Client: The target is a SAM domain-containing protein from Mytilus galloprovincialis.

Target sequence: MADKSIQAVLFELGLGTISQRFIEHKITFDLAKKLSDEELRALGVGTIGDRIRLKEKLNSQHRTCACGAFKSSGFRFYFR

Starting antibody Fv: VH: EVQLQESGPGLVKPSETLSLTCTVSGDSSSAILWNWIRQPPGRALEWMGYISEGGSTYYSLSLRSRITISRDTSKNQYSLRLSSVTAADTAMYYCALQTPGGPPLGYWGQGTTVTVSS VL: DIVLTQSPSSLSASVGDRVTITCRASESITDGDLSGLHWFQQKPGKAPKLLIYLASRLQSGVPSRFSGSGSGTDFTLTISSLQPEDFATYYCQQSYSRPFTFGQGTKLEIK

The two are predicted to dock like this:
Amino acid sequence: MADKSIQAVLFELGLGTISQRFIEHKITFDLAKKLSDEELRALGVGTIGDRIRLKEKLNSQHRTCACGAFKSSGFRFYFR
Amino acid sequence: EVQLQESGPGLVKPSETLSLTCTVSGDSSSAILWNWIRQPPGRALEWMGYISEGGSTYYSLSLRSRITISRDTSKNQYSLRLSSVTAADTAMYYCALQTPGGPPLGYWGQGTTVTVSS
Amino acid sequence: DIVLTQSPSSLSASVGDRVTITCRASESITDGDLSGLHWFQQKPGKAPKLLIYLASRLQSGVPSRFSGSGSGTDFTLTISSLQPEDFATYYCQQSYSRPFTFGQGTKLEIK
Repeated sequence: MADKSIQAVLFELGLGTISQRFIEHKITFDLAKKLSDEELRALGVGTIGDRIRLKEKLNSQHRTCACGAFKSSGFRFYFR
Repeated sequence: EVQLQESGPGLVKPSETLSLTCTVSGDSSSAILWNWIRQPPGRALEWMGYISEGGSTYYSLSLRSRITISRDTSKNQYSLRLSSVTAADTAMYYCALQTPGGPPLGYWGQGTTVTVSS
Repeated sequence: DIVLTQSPSSLSASVGDRVTITCRASESITDGDLSGLHWFQQKPGKAPKLLIYLASRLQSGVPSRFSGSGSGTDFTLTISSLQPEDFATYYCQQSYSRPFTFGQGTKLEIK
């Protein structure tokens, strides 16, 4: 399973226009998981609901692990 | 550099399904949105819908009951199906895609004409 | 749906003229300094070509005589010195909100 781009995720959420700020600040999918609410607001993710939905999308993604350590969808321990 | 080519039948009978394929050459792993756009003769451009990298689809409201956009990532292709066509669906059909950092309709195919006629 | 209204619907101009085309959105398509408004050029029988994205950003390979400006609901495409190859139809398109929509087009003809 390949990782989604952050820009694609933002388009899926209806936040496509502000995705340009993520590109310009070089915020990748993996880095977006580490952003604070304050940083997300500064990038244009201005509502609490949108920040929650974005975090849910970022954390529902799985990367294929070569070691096979994790097997369930929705499990996020790689990123916390 | 990304290049797009539309293909499919140029003539479709009324009430049947219009089916087109867009073949993407170059680095298709960079594409974010895959769009279909059409233009009836002498008329304005009409965005029909997209499929995202993650498989999510969104369609224009007027077409939503009749349209399906799908991807075949193993063949660097995506397709359009438009059911129950009428003469009003006669148009030039374009595929267009978004690459990272660009707008949704950054790169376009050359277009293919589809005529709906008996 | 966000409706984009272009003005004028057509115009005639001479090589060397300064040409201005406007696009008005039915509601704001701007978030801070980013506007989801793009400009395309289309010649007969050809696919549209992106000129300007995010209202004011010049696409790579597009001549600098093309420029875009505006925010909120009102946007402008300007051609500072018209060239023979610029006679075409121009479209604005918004990607701020789904569904994405186009303006009705502006046909630019040689006088």

The structures and effects discussed here all come from a prediction model rather than measurement, and real binding may differ.

Client: Numbering sequentially along each chain, what does light-chain p.Arg57Tyr do?

Consultant: It is predicted to diminish binding greatly. Light-chain Arg57, in CDR-L2, forms a salt bridge with the target's Glu24. Tyrosine has no positive charge to offer that carboxylate, and the mutant cannot be placed reliably on the target.

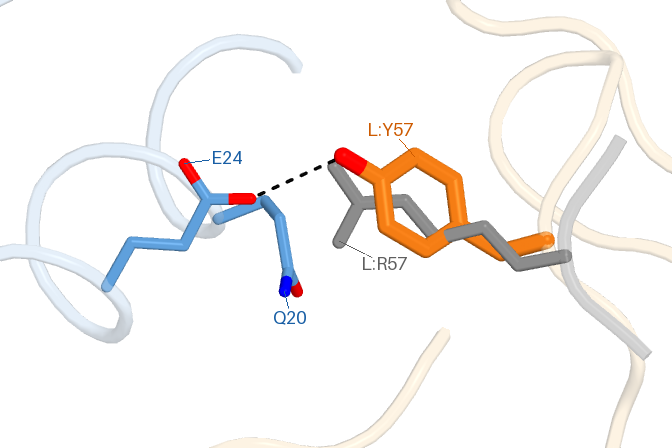
Light-chain p.Arg57Tyr near target Gln20 and Glu24, with the old side chain gray, the new one orange and target residues blue. Each close-up shows one of several predicted models, with close polar atoms joined by dashes; the text goes by what most predictions agree on, which may be fewer bonds.

Client: And light-chain p.Arg57Phe?

Consultant: This too is predicted to diminish binding greatly. Phenylalanine offers the target's Glu24 neither a charge nor a hydroxyl, and again no dependable complex emerges. Together, the aromatic swaps suggest that arginine's charge and reach matter here.

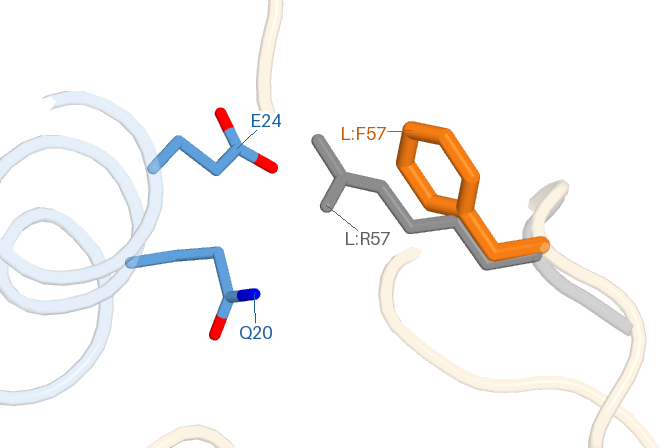
Light-chain p.Arg57Phe, laid onto the parent's pose, near target Gln20 and Glu24.

Client: What happens with light-chain p.Tyr96Met?

Consultant: The swap is predicted to diminish binding sharply. Light-chain Tyr96, in CDR-L3, rests against the target's Thr17, whereas the methionine mutant has no trustworthy docking position. A flexible side chain may be a poor substitute for the broad, rigid surface of the ring.

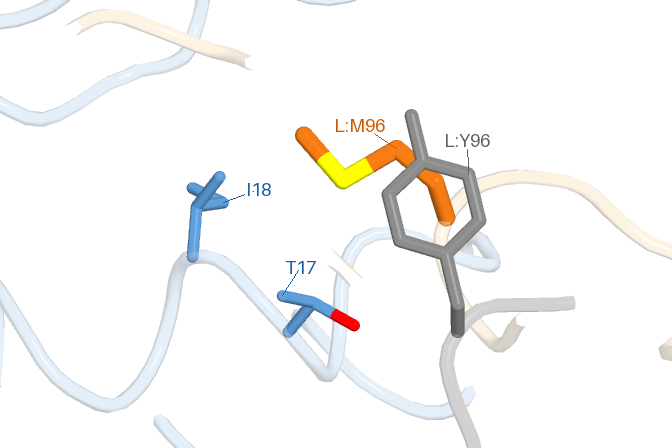
Light-chain p.Tyr96Met beside target Thr17 and Ile18.

Client: How about light-chain p.Phe100Tyr?

Consultant: Predicted binding is essentially unchanged, so the parent stays. Light-chain Phe100, in CDR-L3, lies against the target's Phe11, while tyrosine makes no consistent contact.

Elsewhere, the backbones of heavy-chain Ser29 and Ala31 gain hydrogen bonds to target Lys4, and heavy-chain Ile32 reaches Phe11. Hydrogen bonds are lost from heavy-chain Ser52 and Gly54 to target Glu12, and from heavy-chain Gly101 to target Gln20. The gains and losses may roughly cancel.

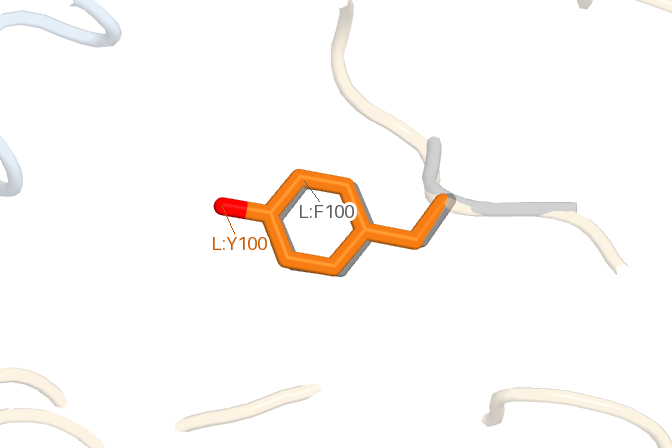
Light-chain p.Phe100Tyr, with the parent laid onto the new pose and no target residue near enough to draw.

Client: What comes of heavy-chain p.Gln98Thr?

Consultant: It is predicted to boost binding clearly, and this mutant becomes the parent. Both glutamine and threonine at this CDR-H3 position touch the target's Phe11, but the shorter, branched threonine may fit better beside the ring.

Heavy-chain Ser29 and Ala31 gain backbone hydrogen bonds to target Lys4, and heavy-chain Ile32 meets Phe11. Meanwhile, heavy-chain Gly101 loses its bonds to target Gln7 and Gln20, and heavy-chain Pro104 leaves Phe11. The same gains appear in the previous mutant without benefit, so they are not the whole explanation.

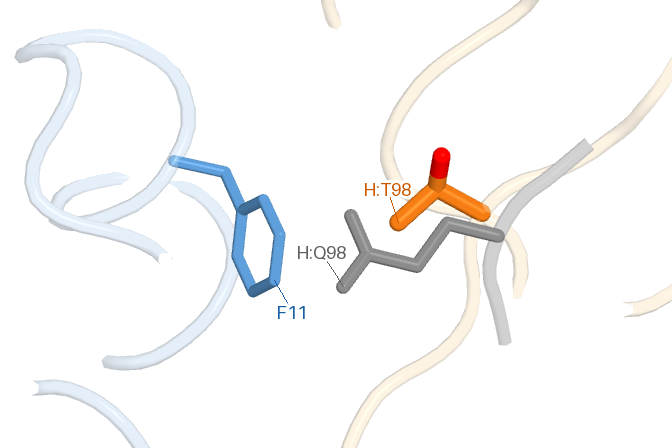
Heavy-chain p.Gln98Thr beside target Phe11, with the previous parent laid onto the new pose.

Client: With that threonine in place, what does heavy-chain p.Ser52Ala do?

Consultant: It leaves predicted binding about level, and the serine stays. Heavy-chain Ser52, in CDR-H2, both touches the target's Glu12 and hydrogen bonds to it. Alanine keeps the close contact without the bond, which suggests that this hydroxyl contributes little overall.

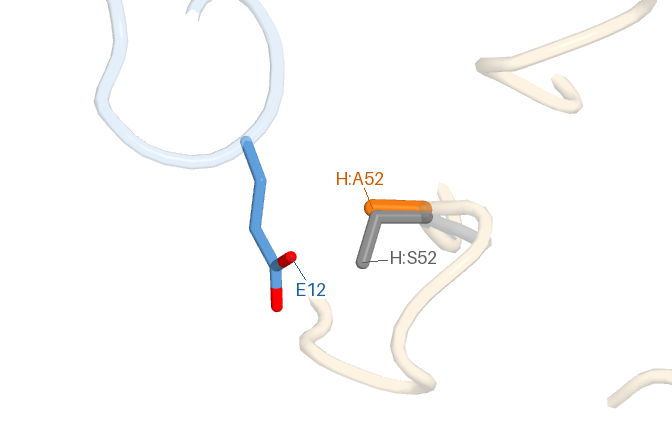
Heavy-chain p.Ser52Ala beside target Glu12.

Client: What about light-chain p.Leu34Ala?

Consultant: That swap is predicted to diminish binding severely. Light-chain Leu34, in CDR-L1, nestles against Thr17, Ile18, Gln20 and Arg21 on a target helix. Alanine's methyl group is probably too small to cover that patch, and the mutant finds no convincing placement.

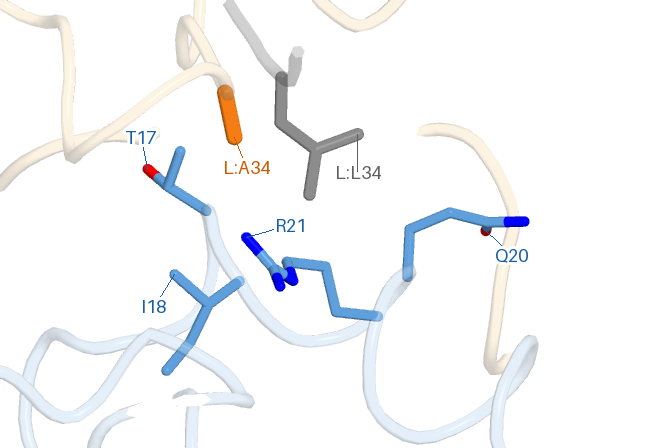
Light-chain p.Leu34Ala facing target Thr17, Ile18, Gln20 and Arg21.

Client: How does heavy-chain p.Thr98Phe fare?

Consultant: It is predicted to diminish binding by a wide margin. Phenylalanine still touches the target's Phe11, as threonine does, and light-chain Arg98 gains a hydrogen bond to the Phe11 backbone. However, light-chain Leu34 loses contact with target Ile18, light-chain Arg57 leaves target Gln20, and light-chain Ser95 loses its backbone bond to target Thr17. The bulky ring may shift the target away from its fit against the light chain.

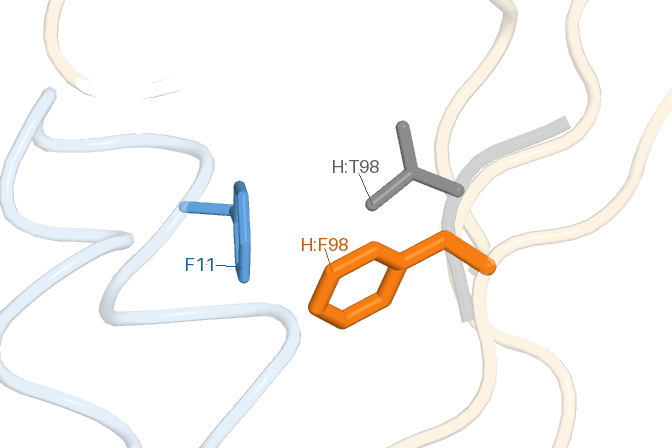
Heavy-chain p.Thr98Phe beside target Phe11.

Client: And light-chain p.Arg98Glu?

Consultant: Reversing this charge is predicted to diminish binding greatly. In the parent, light-chain Arg98 in CDR-L3 hydrogen bonds to the backbone of target Glu12 and lies against Gly14. With glutamate, the arrangement of the complex is uncertain. A carboxylate cannot donate a hydrogen bond to a backbone carbonyl, and Glu12 may also repel it.

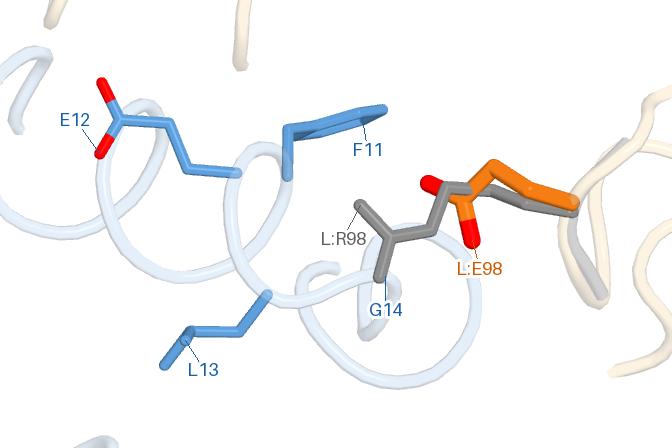
Light-chain p.Arg98Glu, laid onto the parent's pose, near target Phe11, Glu12, Leu13 and Gly14.

Client: What is the effect of light-chain p.Leu34Gly?

Consultant: Like alanine, glycine here is predicted to diminish binding severely. No side chain remains to cover the target's Thr17, Ile18, Gln20 and Arg21, and no reliable binding mode appears. Glycine may also loosen the loop, but the simplest shared explanation is the loss of leucine's nonpolar bulk.

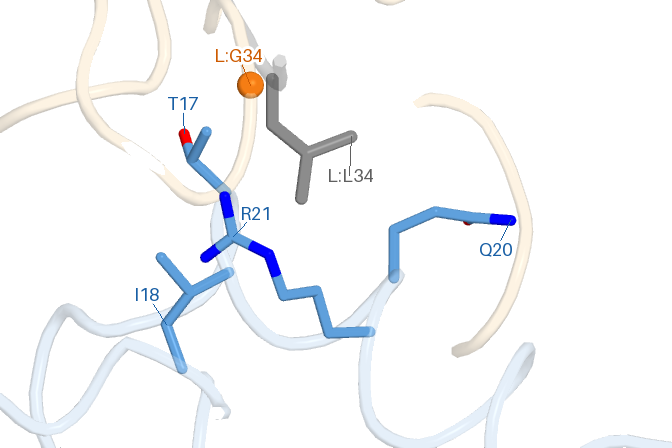
Light-chain p.Leu34Gly, laid onto the parent's pose, facing target Thr17, Ile18, Gln20 and Arg21.

Client: What does heavy-chain p.Ser29Met do?

Consultant: It is predicted to diminish binding noticeably. Heavy-chain Ser29, in CDR-H1, hydrogen bonds through its backbone to the target's Lys4, while methionine makes no lasting contact. Lys4 also loses its hydrogen bond with heavy-chain Ala31, its contact with heavy-chain Ile32 and its salt bridge with heavy-chain Glu53. Heavy-chain Gly101 regains its bond to target Gln7, apparently too little to compensate. Since methionine has the same backbone atoms, the larger side chain probably acts by changing how the loop sits.

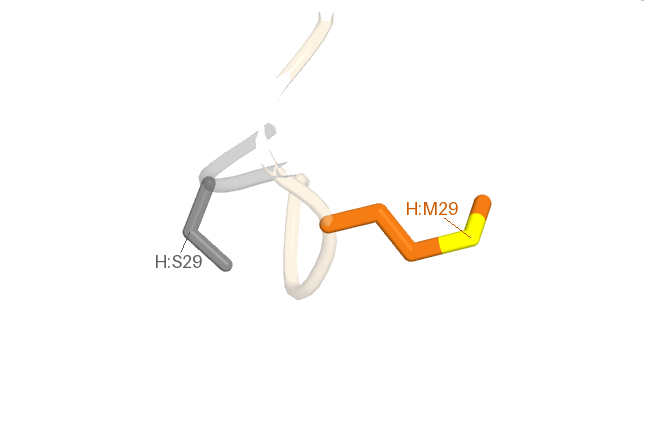
Heavy-chain p.Ser29Met, with the parent laid onto the new pose and no target residue near enough to draw.

Client: How about heavy-chain p.Ile32Gly?

Consultant: This mutant is predicted to diminish binding drastically. Heavy-chain Ile32, in CDR-H1, lies along a target helix, touching Lys4, Gln7, Ala8 and Phe11. With glycine, the antibody has no credible position on the target. Isoleucine's branched hydrocarbon likely anchors the loop to this face of the helix.

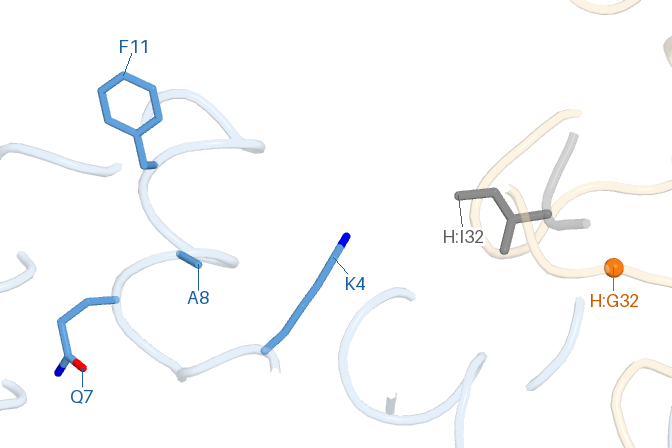
Heavy-chain p.Ile32Gly facing target Lys4, Gln7, Ala8 and Phe11.

Client: What happens with heavy-chain p.Tyr50Ala?

Consultant: It is predicted to diminish binding greatly. Heavy-chain Tyr50, in CDR-H2, hydrogen bonds to the backbone of the target's Phe11, and the alanine mutant cannot be docked with any certainty. The swap removes both hydroxyl and ring, so it does not separate the hydrogen bond from any support the ring gives the binding site.

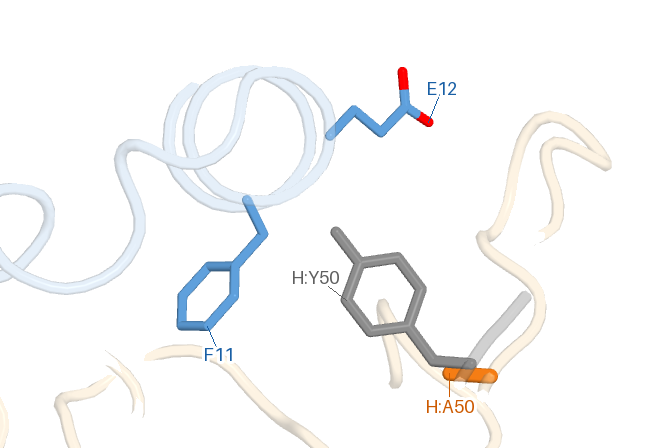
Heavy-chain p.Tyr50Ala near target Phe11 and Glu12.

Client: And heavy-chain p.Gly54Ser?

Consultant: Serine here is predicted to boost binding clearly, and it joins heavy-chain Thr98 in the new parent. Heavy-chain Gly54, in CDR-H2, only grazes the target's Glu12, whereas serine hydrogen bonds to it. A small hydroxyl side chain suits an acidic neighbor, and it seems to add this bond without displacing other contacts.

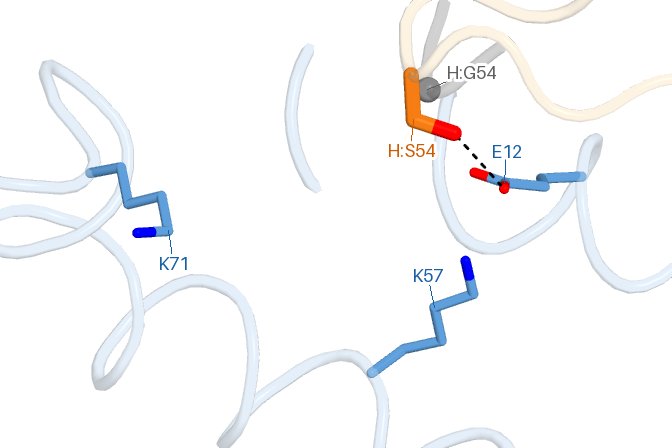
Heavy-chain p.Gly54Ser with target Glu12, Lys57 and Lys71.

Client: What comes of light-chain p.Arg98Tyr?

Consultant: This swap is predicted to boost binding clearly, so it is carried into the parent. Arginine hydrogen bonds to the backbone of target Glu12; tyrosine bonds to the backbone of Phe11 instead and keeps the contact with Gly14. Given the glutamate result, the position seems to favor a hydrogen bond donor without needing a positive charge. A flat ring may also lie well against glycine.

Light-chain Arg57 loses contact with target Gln20, and heavy-chain Tyr50 loses its own bond to Phe11. That hints that the ring of Tyr50 may matter more than its hydroxyl.

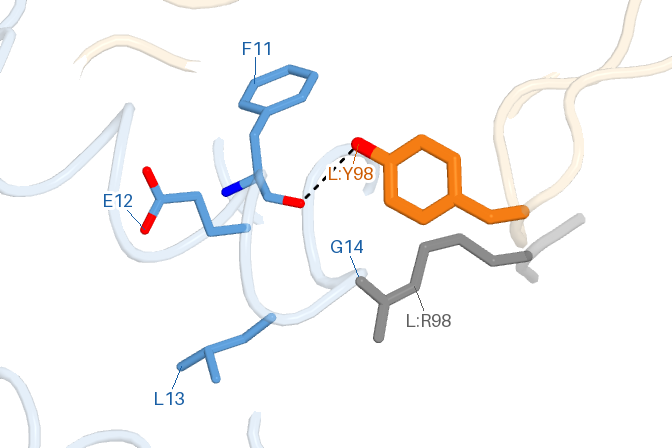
Light-chain p.Arg98Tyr near target Phe11, Glu12, Leu13 and Gly14.

Client: How does light-chain p.Leu34Asp fare?

Consultant: It is predicted to diminish binding sharply. Aspartate forms a salt bridge with the target's Arg21 but gives up leucine's snug fit against Thr17, Ile18, Gln20 and Arg21. Light-chain Asp31 loses both its salt bridge and its backbone bond to Arg21, and light-chain Ser95 loses its bond to Thr17. Heavy-chain Gly101 gains a backbone bond to target Ser19. The new salt bridge seems merely to replace an existing one, while the nonpolar contact is lost, as with alanine and glycine.

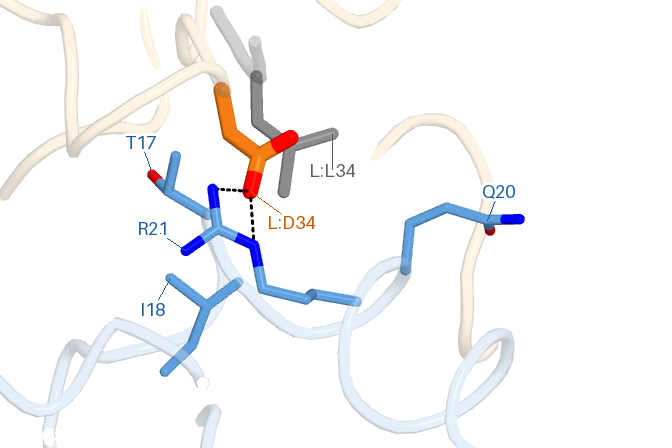
Light-chain p.Leu34Asp facing target Thr17, Ile18, Gln20 and Arg21.

Client: Which design comes out best overall?

Consultant: The one combining heavy-chain p.Gln98Thr, heavy-chain p.Gly54Ser and light-chain p.Arg98Tyr. It is predicted to bind far better than the starting antibody, and its interface is modelled with confidence.

Final sequences: VH: EVQLQESGPGLVKPSETLSLTCTVSGDSSSAILWNWIRQPPGRALEWMGYISESGSTYYSLSLRSRITISRDTSKNQYSLRLSSVTAADTAMYYCALTTPGGPPLGYWGQGTTVTVSS VL: DIVLTQSPSSLSASVGDRVTITCRASESITDGDLSGLHWFQQKPGKAPKLLIYLASRLQSGVPSRFSGSGSGTDFTLTISSLQPEDFATYYCQQSYSYPFTFGQGTKLEIK

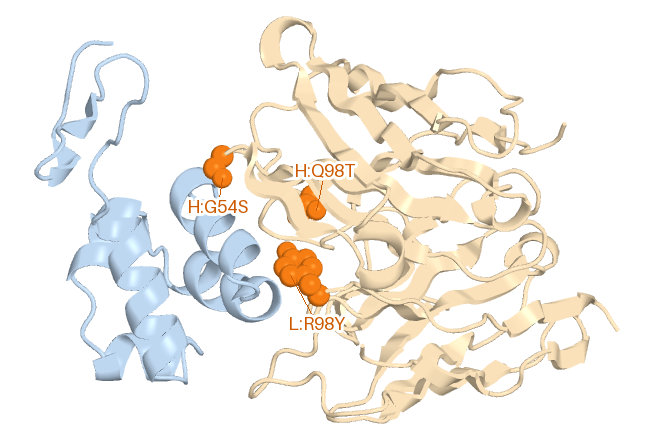
The whole final complex, with the target pale blue, the antibody pale orange and the side chains that differ from the start as orange spheres.

Client: What does this target want from a binder?

Consultant: Along the target helix from Lys4 to Glu12, the predictions favor nonpolar bulk at heavy-chain Ile32 and a compact heavy-chain Thr98 beside Phe11. They also favor a small heavy-chain Ser29 near Lys4, the large ring of heavy-chain Tyr50, and a hydroxyl at heavy-chain Ser54 for Glu12. Light-chain Tyr98 supplies a donor for the Phe11 backbone and a surface against Gly14.

Along the target helix from Thr17 to Glu24, they favor hydrophobic light-chain Leu34, aromatic light-chain Tyr96 against Thr17, and positive light-chain Arg57 opposite Glu24. Light-chain Asp31 and Asp33 pair with Arg21, though neither is tested by a swap. Heavy-chain position 52 tolerates alanine, and light-chain position 100 tolerates tyrosine.

The predictions argue against shrinking heavy-chain Ile32, heavy-chain Tyr50 or light-chain Leu34, and against bulky residues at heavy-chain positions 29 and 98. On the light chain, they disfavor acids at positions 34 and 98, methionine at 96, and an aromatic ring in place of the charge at 57.